# Reshaping a minibinder against a putative bacterial esterase

Our target is a putative esterase from bacteria. The site combines strands carrying the hydrophobic F40, I42, I105 and I107 with a loop around I127 and a short helix bearing L14 and E18. Charged side chains, including E35 and K109, lie alongside.

Here is the target: MTENSTIWFKDYTLEYLEGLRNANMGVHIGIHFTEIGPDFLIANMPVDHRTTQPFGILHGGASCVLSETLGSVAAWMTIDPEIHRAVGIEINANHVRAVTQGNVIGICKPLHVGKRTQVWQTDISEIATGKRVAISRLTVAIIEQGSLSTQKEAVHLKNSE

And here is our starting binder, 87 residues long: GLKAYDLAKKYLASAQKAGADDPEALEKARREYVADKLKWLEENPDYPNARNFRGSVELTPEEQERLKKIQEKFYAKYLEKKAKEKQ

This is the structural model for those sequences.
């Protein structure tokens, strides 16, 4: 039997990821997931008025949003959401090339997937030229699901009564 | 898996080698990537694999139709499998 093993907790789909509420900023600036591999996640992001700084160059912060989105979703996909949650605790990026139009691609792969800590690297490149735009890493803490889930249940019960 | 990741990296390397001033070489790199990716999906028949590719580069209408047919074939197999698991 060919092993189709992945690092993901479930058989997630691109449609599901597009509907995930924890990526709302990414939706506003045009981030779209384009591929889920067995141990990687890919998205693109436009270089236009949604993502550029005032002089028309891709904003370094927008690249950070792309990296944060990819790494946070990837980390979340590796855990059982009934018992754990994933929280980004540090992000860094090196912005090495200016881009003024088109699209960038973010390719996100794990450097470390531990029980309490994960590190995800996102390589951001200009799609049309293949040239590197940024290198980014996100550190994610894996913590027990608890107080947030309890708050949401309390709000839900209140609204239903 | 790793082979699918290597295809994306191969495209980026080919596009970088072609440079911004050679649109024919860039289009060739795009076409080869899409062809290799679609072949990889056909050779690795699994509904999640086929459904989990939308294309990071722009697909021609012909390429989109080929991808759609691949996805429909494996979705039908997926539904068949799920029906048997319910029995």
């Amino acid at each position: 039997m060919t092993e189709n093993s992945t690092i993901w907790f479930k058989d997630y789909t691109l449609e599901y990821l597009e509907g995930l509420r924890n990526a709302n900023m990414g939706v506003h600036i045009g981030i779209h997931f384009t591929e889920i591999g067995p141990d990687f996640l890919i998205a693109n992001m436009p270089v236009d008025h949604r993502t550029t700084q005032p002089f028309g160059i891709l904003h370094g912060g927008a690249s950070c949003v792309l990296s944060e989105t990819l790494g946070s979703v990837a980390a979340w996909m590796t855990i059982d959401p009934e018992i754990h949650r994933a929280v980004g605790i540090e992000i860094n990026a090196n912005h090495v090339r200016a881009v003024t139009q088109g699209n960038v691609i973010g390719i996100c792969k794990p450097l470390h997937v531990g029980k309490r800590t994960q590190v995800w690297q996102t390589d951001i490149s200009e799609i049309a030229t293949g040239k590197r735009v940024a290198i980014s890493r996100l550190t994610v803490a894996i913590i027990e699901q608890g107080s947030l889930s309890t708050q949401k249940e309390a709000v839900h019960l209140k609204n239903s009564e | 898996g790793l082979k699918a990741y290597d295809l994306a990296k191969k495209y980026l390397a080919s596009a970088q080698k072609a440079g911004a001033d050679d649109p024919e070489a860039l289009e060739k790199a795009r076409r080869e990537y899409v062809a290799d990716k679609l072949k990889w999906l056909e050779e690795n028949p699994d509904y999640p694999n086929a459904r989990n590719f939308r294309g990071s580069v722009e697909l021609t209408p012909e390429e989109q139709e080929r991808l759609k047919k691949i996805q429909e074939k494996f979705y039908a197999k997926y539904l068949e499998k799920k029906a048997k698991e319910k029995q």

The complexes are computer models and the binding outcomes are predictions, so nothing here is measured. We build each mutant on the running best and compare the two.

## A4→Y

As far as binding the target goes, A4→Y is predicted to be detrimental. In the binder's first helix, A4 rests against target F40. With tyrosine, the model finds no reliable placement, perhaps because the ring needs too much room. We keep the starting design.

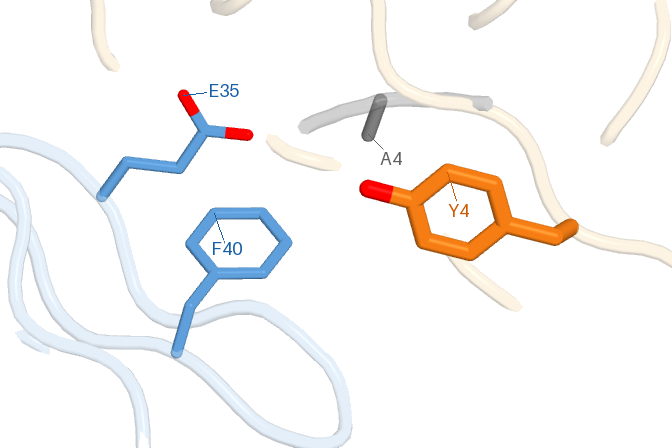
A4→Y, overlaid on the earlier pose near target E35 and F40, with the old side chain gray, the new orange and target residues blue. These views use one predicted model apiece and draw its polar contacts as dashes; a bond that most other predictions lack is treated as absent in the text.

## Q16→E and K37→Y

If Q16→E and K37→Y go ahead, we expect the running best to remain much the better binder. Binder Q16 shares a backbone hydrogen bond with target T129, while K37, in the second helix, forms a salt bridge with target E35. Tyrosine cannot supply that charge, but the mutant's pose is uncertain and either replacement could be responsible.

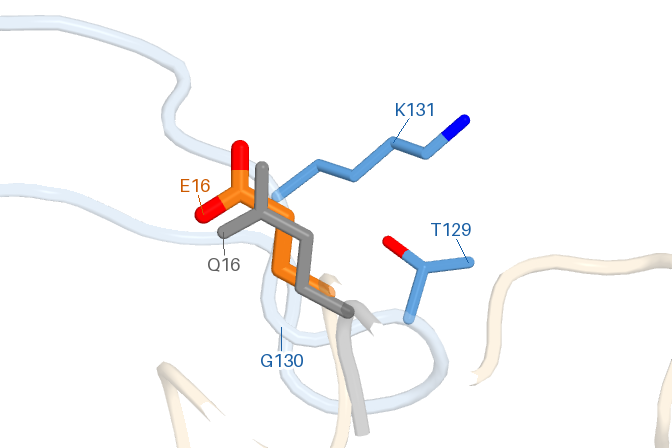
Q16→E beside target T129, G130 and K131.

## Y5→R, K37→M and R51→G

Together, Y5→R, K37→M and R51→G are strongly unfavorable for predicted binding. Binder Y5 lies across target F40, I107 and K109, while K37 and the loop residue R51 pair with target E35 and E15. We give up an aromatic ring and both salt bridges at once, and no convincing complex emerges.

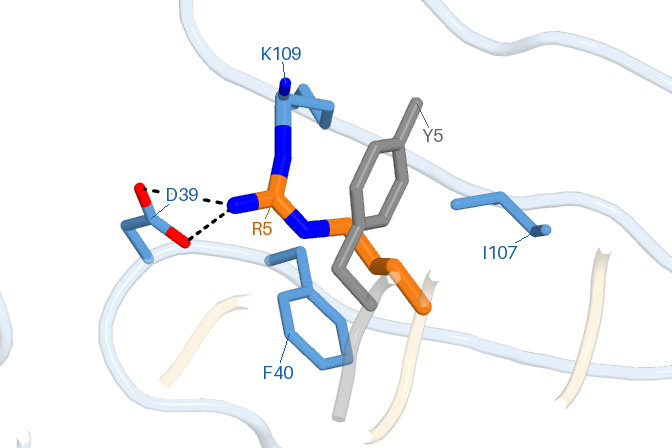
Y5→R near target D39, F40, I107 and K109.

## A20→G and S56→F

For modeled binding, A20→G with S56→F is beneficial. Both sit in binder loops. Position 20 only grazes target T129, before and after. Position 56 trades a hydrogen bond to target T34 for contact with target I105 and I127, and binder R54 gains a salt bridge to target E18. Covering those isoleucines with a ring is the likelier explanation, though the replacements are not separated. This becomes the running best.

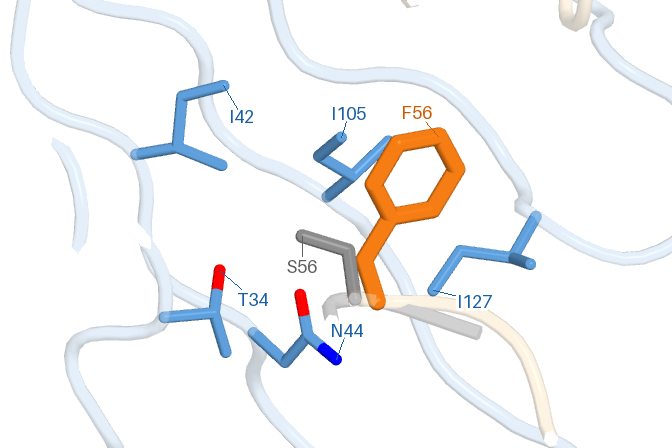
S56→F among target T34, I42, N44, I105 and I127.

## L12→A, A15→S, Y47→F and V57→I

With L12→A, A15→S, Y47→F and V57→I, the running best is predicted to stay far ahead. On the first helix, binder L12 meets target I105, S125 and G130, and A15 meets target T129. In the loop, Y47 touches target M1 and V57 brushes target I127. The mutant cannot be placed reliably. Shortening L12 may leave a gap, but we have four suspects.

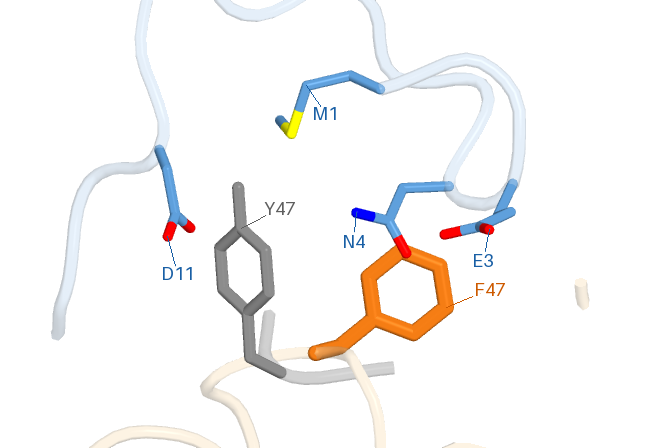
Y47→F, overlaid on the earlier pose near target M1, E3, N4 and D11.

## K9→E

K9→E is favorable for predicted binding. By now, this first-helix lysine makes only glancing contact with target D123. Glutamate forms a salt bridge with target K109, and binder G55 gains a backbone hydrogen bond to target T34. Removing a positive charge near K109 may help as well. We carry it forward.

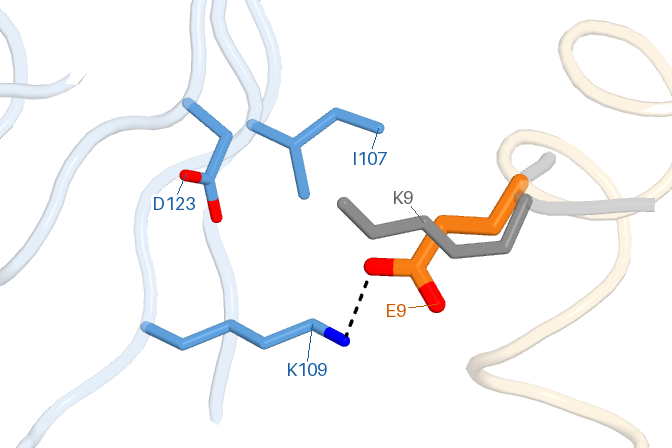
K9→E with target I107, K109 and D123.

## L12→H, A15→N and F53→H

As far as binding goes, L12→H, A15→N and F53→H are predicted to be very detrimental. The first two put polar groups where the binder's helix meets the target's S125–G130 stretch. The third changes the loop ring resting on target E35. Burying polar groups without partners is costly, which could explain this, though we have no trustworthy pose to check.

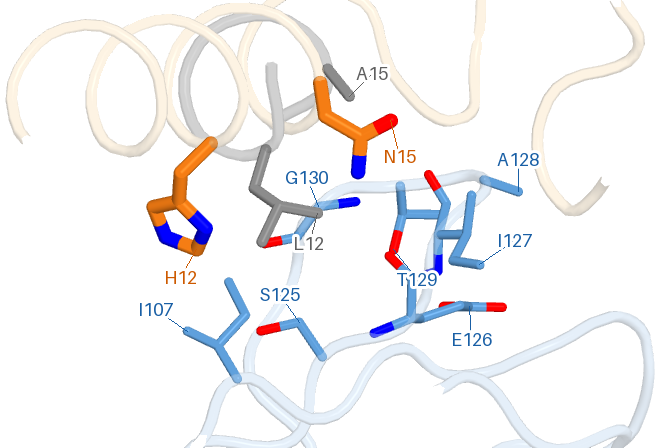
L12→H and A15→N, overlaid on the earlier pose by target I107 and S125 through G130.

## K10→R, W40→F, N49→H and F74→N

If K10→R, W40→F, N49→H and F74→N go ahead, we expect the running best to be outperformed. Binder positions 10, 40 and 74, one in each helix, have no lasting target contact either way. In the loop, N49 has none, but histidine settles against target I36, G37 and P38. Binder Y47 also reaches P38, while binder D46 and R51 let go of target N4 and T13. The histidine plausibly helps, though it is not tested alone. All four stay.

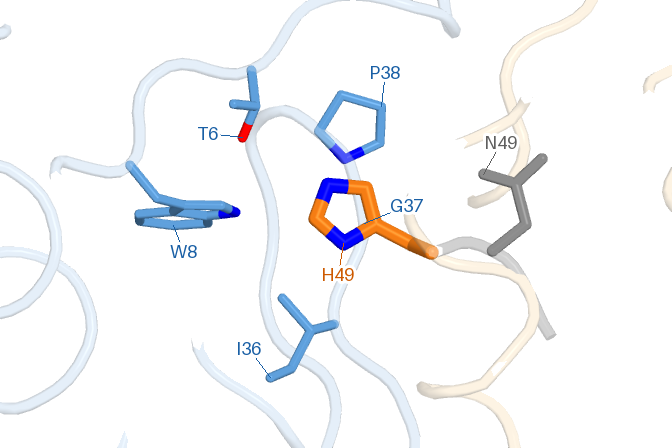
N49→H near target T6, W8, I36, G37 and P38.

## Y5→W, E9→N and Y33→F

Y5→W, E9→N and Y33→F are jointly unfavorable in the prediction. Tryptophan keeps the tyrosine's contacts with target F40 and K109. Asparagine gives up the salt bridge to K109 and just brushes target I107. Second-helix position 33 loses its faint contact with target E35, and binder F56 its backbone hydrogen bond to target N44. These losses may add up, and we discard the mutant.

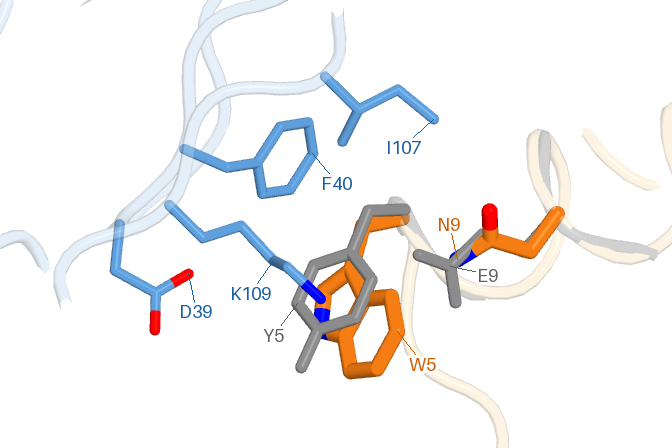
Y5→W and E9→N beside target D39, F40, I107 and K109.

## E9→R, Y11→F and L12→R

For predicted binding, E9→R, Y11→F and L12→R are highly detrimental. On the first helix, we put a positive charge near target K109, remove the hydroxyl suited to binder Y11's hydrogen bond with the target I127 backbone, and swap a packed leucine for another charge. Any of these might explain why no dependable pose appears.

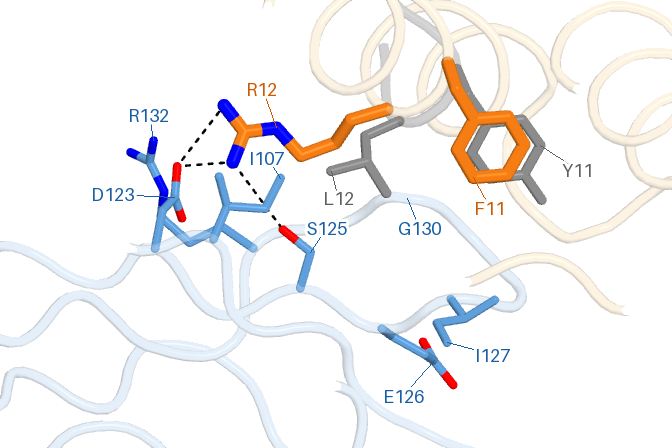
L12→R and Y11→F, with nearby target residues including S125, I127, G130 and R132.

## R54→Y

Should R54→Y go ahead, the running best is expected to bind far better than the mutant. This loop arginine forms a salt bridge with target E18 and hydrogen bonds with the backbone of target F33 and T34. Tyrosine holds none of them. Binder Y47 gains a hydrogen bond to target E35, but binder N52 loses its bonds to target Y12 and L14, and H49 leaves target P38. The arginine apparently helps seat the whole loop.

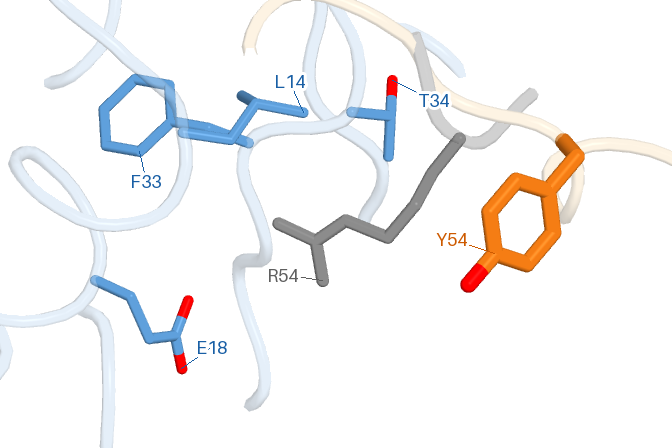
R54→Y near target L14, E18, F33 and T34.

## A4→R, F53→E and F56→T

A4→R, F53→E and F56→T are strongly unfavorable for modeled binding. Arginine loses the alanine's contact with target F40. Glutamate lands near target E35, where like charges probably repel. Threonine keeps target I105 but loses I127 and the bond to N44. Binder N52 also sheds contacts, so the damage extends along the loop.

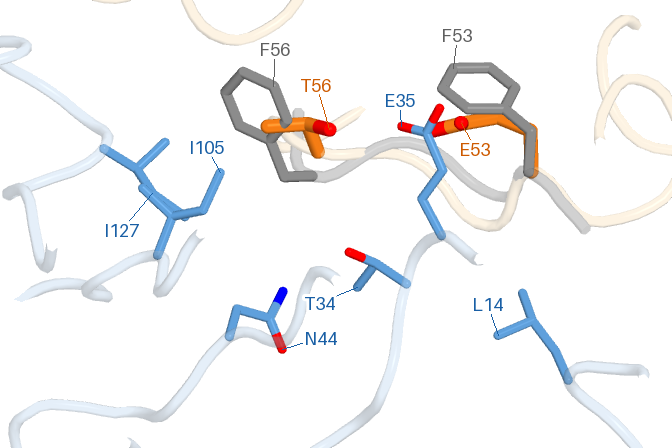
F56→T and F53→E with target L14, T34, E35, N44, I105 and I127.

## A4→Q and Y33→P

Where binding is concerned, A4→Q with Y33→P is predicted to be very detrimental. Position 4 again leaves target F40, position 33 loses its slight touch on target E35, and binder F56 parts from target N44 and I127. Glutamine may be too large, and proline may distort the second helix.

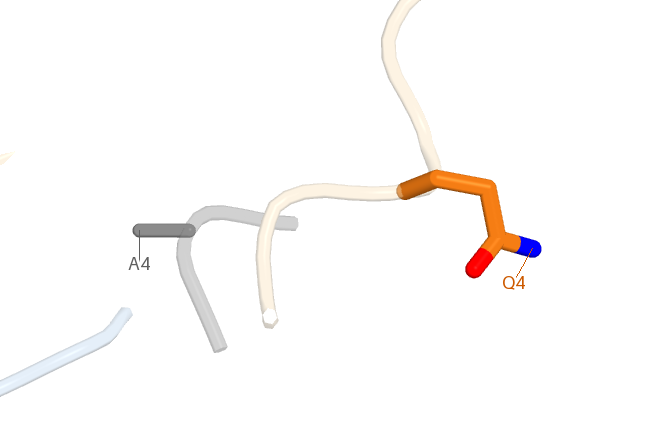
A4→Q, with the old binder overlaid on the new pose and no target residue near enough to draw.

## F56→M

If F56→M goes ahead, the running best is predicted to remain the better binder by a wide margin. Like threonine, methionine keeps target I105 but loses I127 and the backbone bond to N44. Hydrophobicity alone seems insufficient at this loop position, where a broad, rigid ring spans both isoleucines.

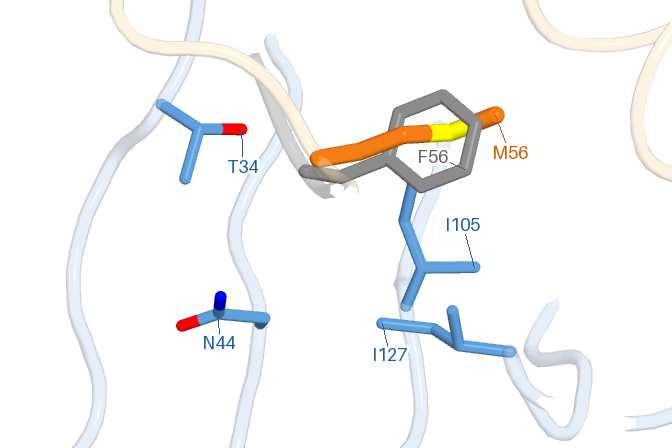
F56→M among target T34, N44, I105 and I127.

## A15→K, Y47→E and F53→K

A15→K, Y47→E and F53→K are markedly unfavorable for predicted binding. These binder residues rest on target T129, P38 and E35, respectively, and each becomes charged. Lysine might seem a natural partner for E35, yet the mutant has no credible pose. Lost packing is a possible cause.

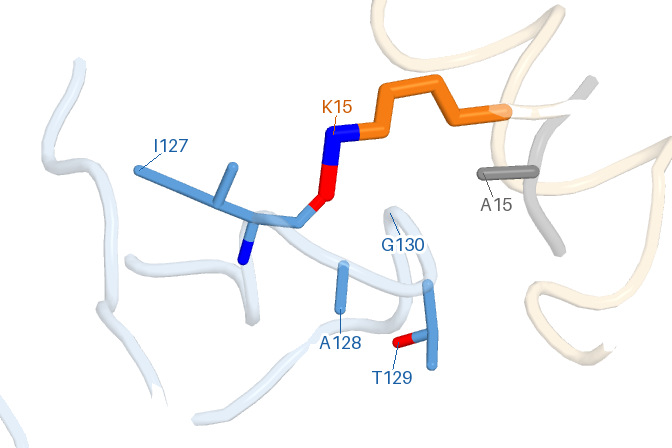
A15→K beside target I127, A128, T129 and G130.

## A8→I, E9→Q and Q16→K

As far as binding the target goes, A8→I, E9→Q and Q16→K are predicted to be beneficial. On the first helix, A8 only skims target I42 and I107, whereas isoleucine nestles against target F40 and I42. Glutamine drops the K109 salt bridge, but also a like-charge approach to target D123. Lysine preserves the backbone bond to target T129.

Elsewhere, binder A4, Y5 and L26 gain contacts with target E3, I107 and A128, while binder L12 loses target I105 and R54 loses its salt bridge. Fuller hydrophobic packing may outweigh those losses, though no replacement is isolated. We keep all three.

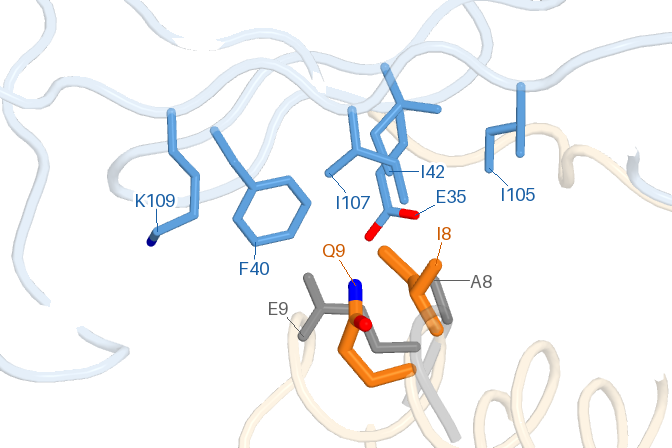
A8→I and E9→Q near target E35, F40, I42, I105, I107 and K109.

## What this target wants

That last mutant is our best overall, with a confidently modeled interface and far better predicted binding than the start.

Its sequence is: GLKAYDLIQRYLASAKKAGGDDPEALEKARREYVADKLKFLEENPDYPHARNFRGFVELTPEEQERLKKIQEKNYAKYLEKKAKEKQ

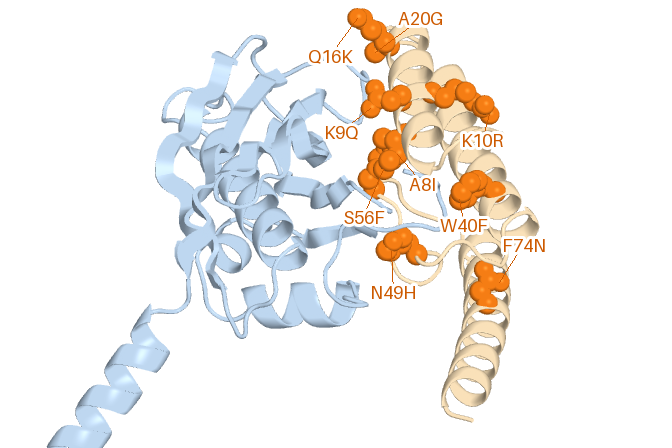
The final complex, with the target pale blue, the binder pale orange and side chains changed from the start as orange spheres.

On the binder's first helix, the predictions favor small alanines at 4 and 15, tyrosines at 5 and 11, and aliphatic side chains at 8 and 12. These cover the target's F40 patch and I127 loop, though much of the evidence comes from combined replacements. Position 9 accommodates glutamate or glutamine, so its salt bridge appears optional. On the second helix, K37 remains paired with target E35.

In the binder's loop, they favor rings at 47 and 49 against target P38, N52 bonding to the target backbone, and phenylalanine at 53. The clearest preferences are arginine at 54, along target T34, and phenylalanine at 56, across target I105 and I127.

They argue against bulk at binder position 4, positive charge at 9, polar or charged replacements at 12, 15 and 53, and giving up either R54 or the ring at 56.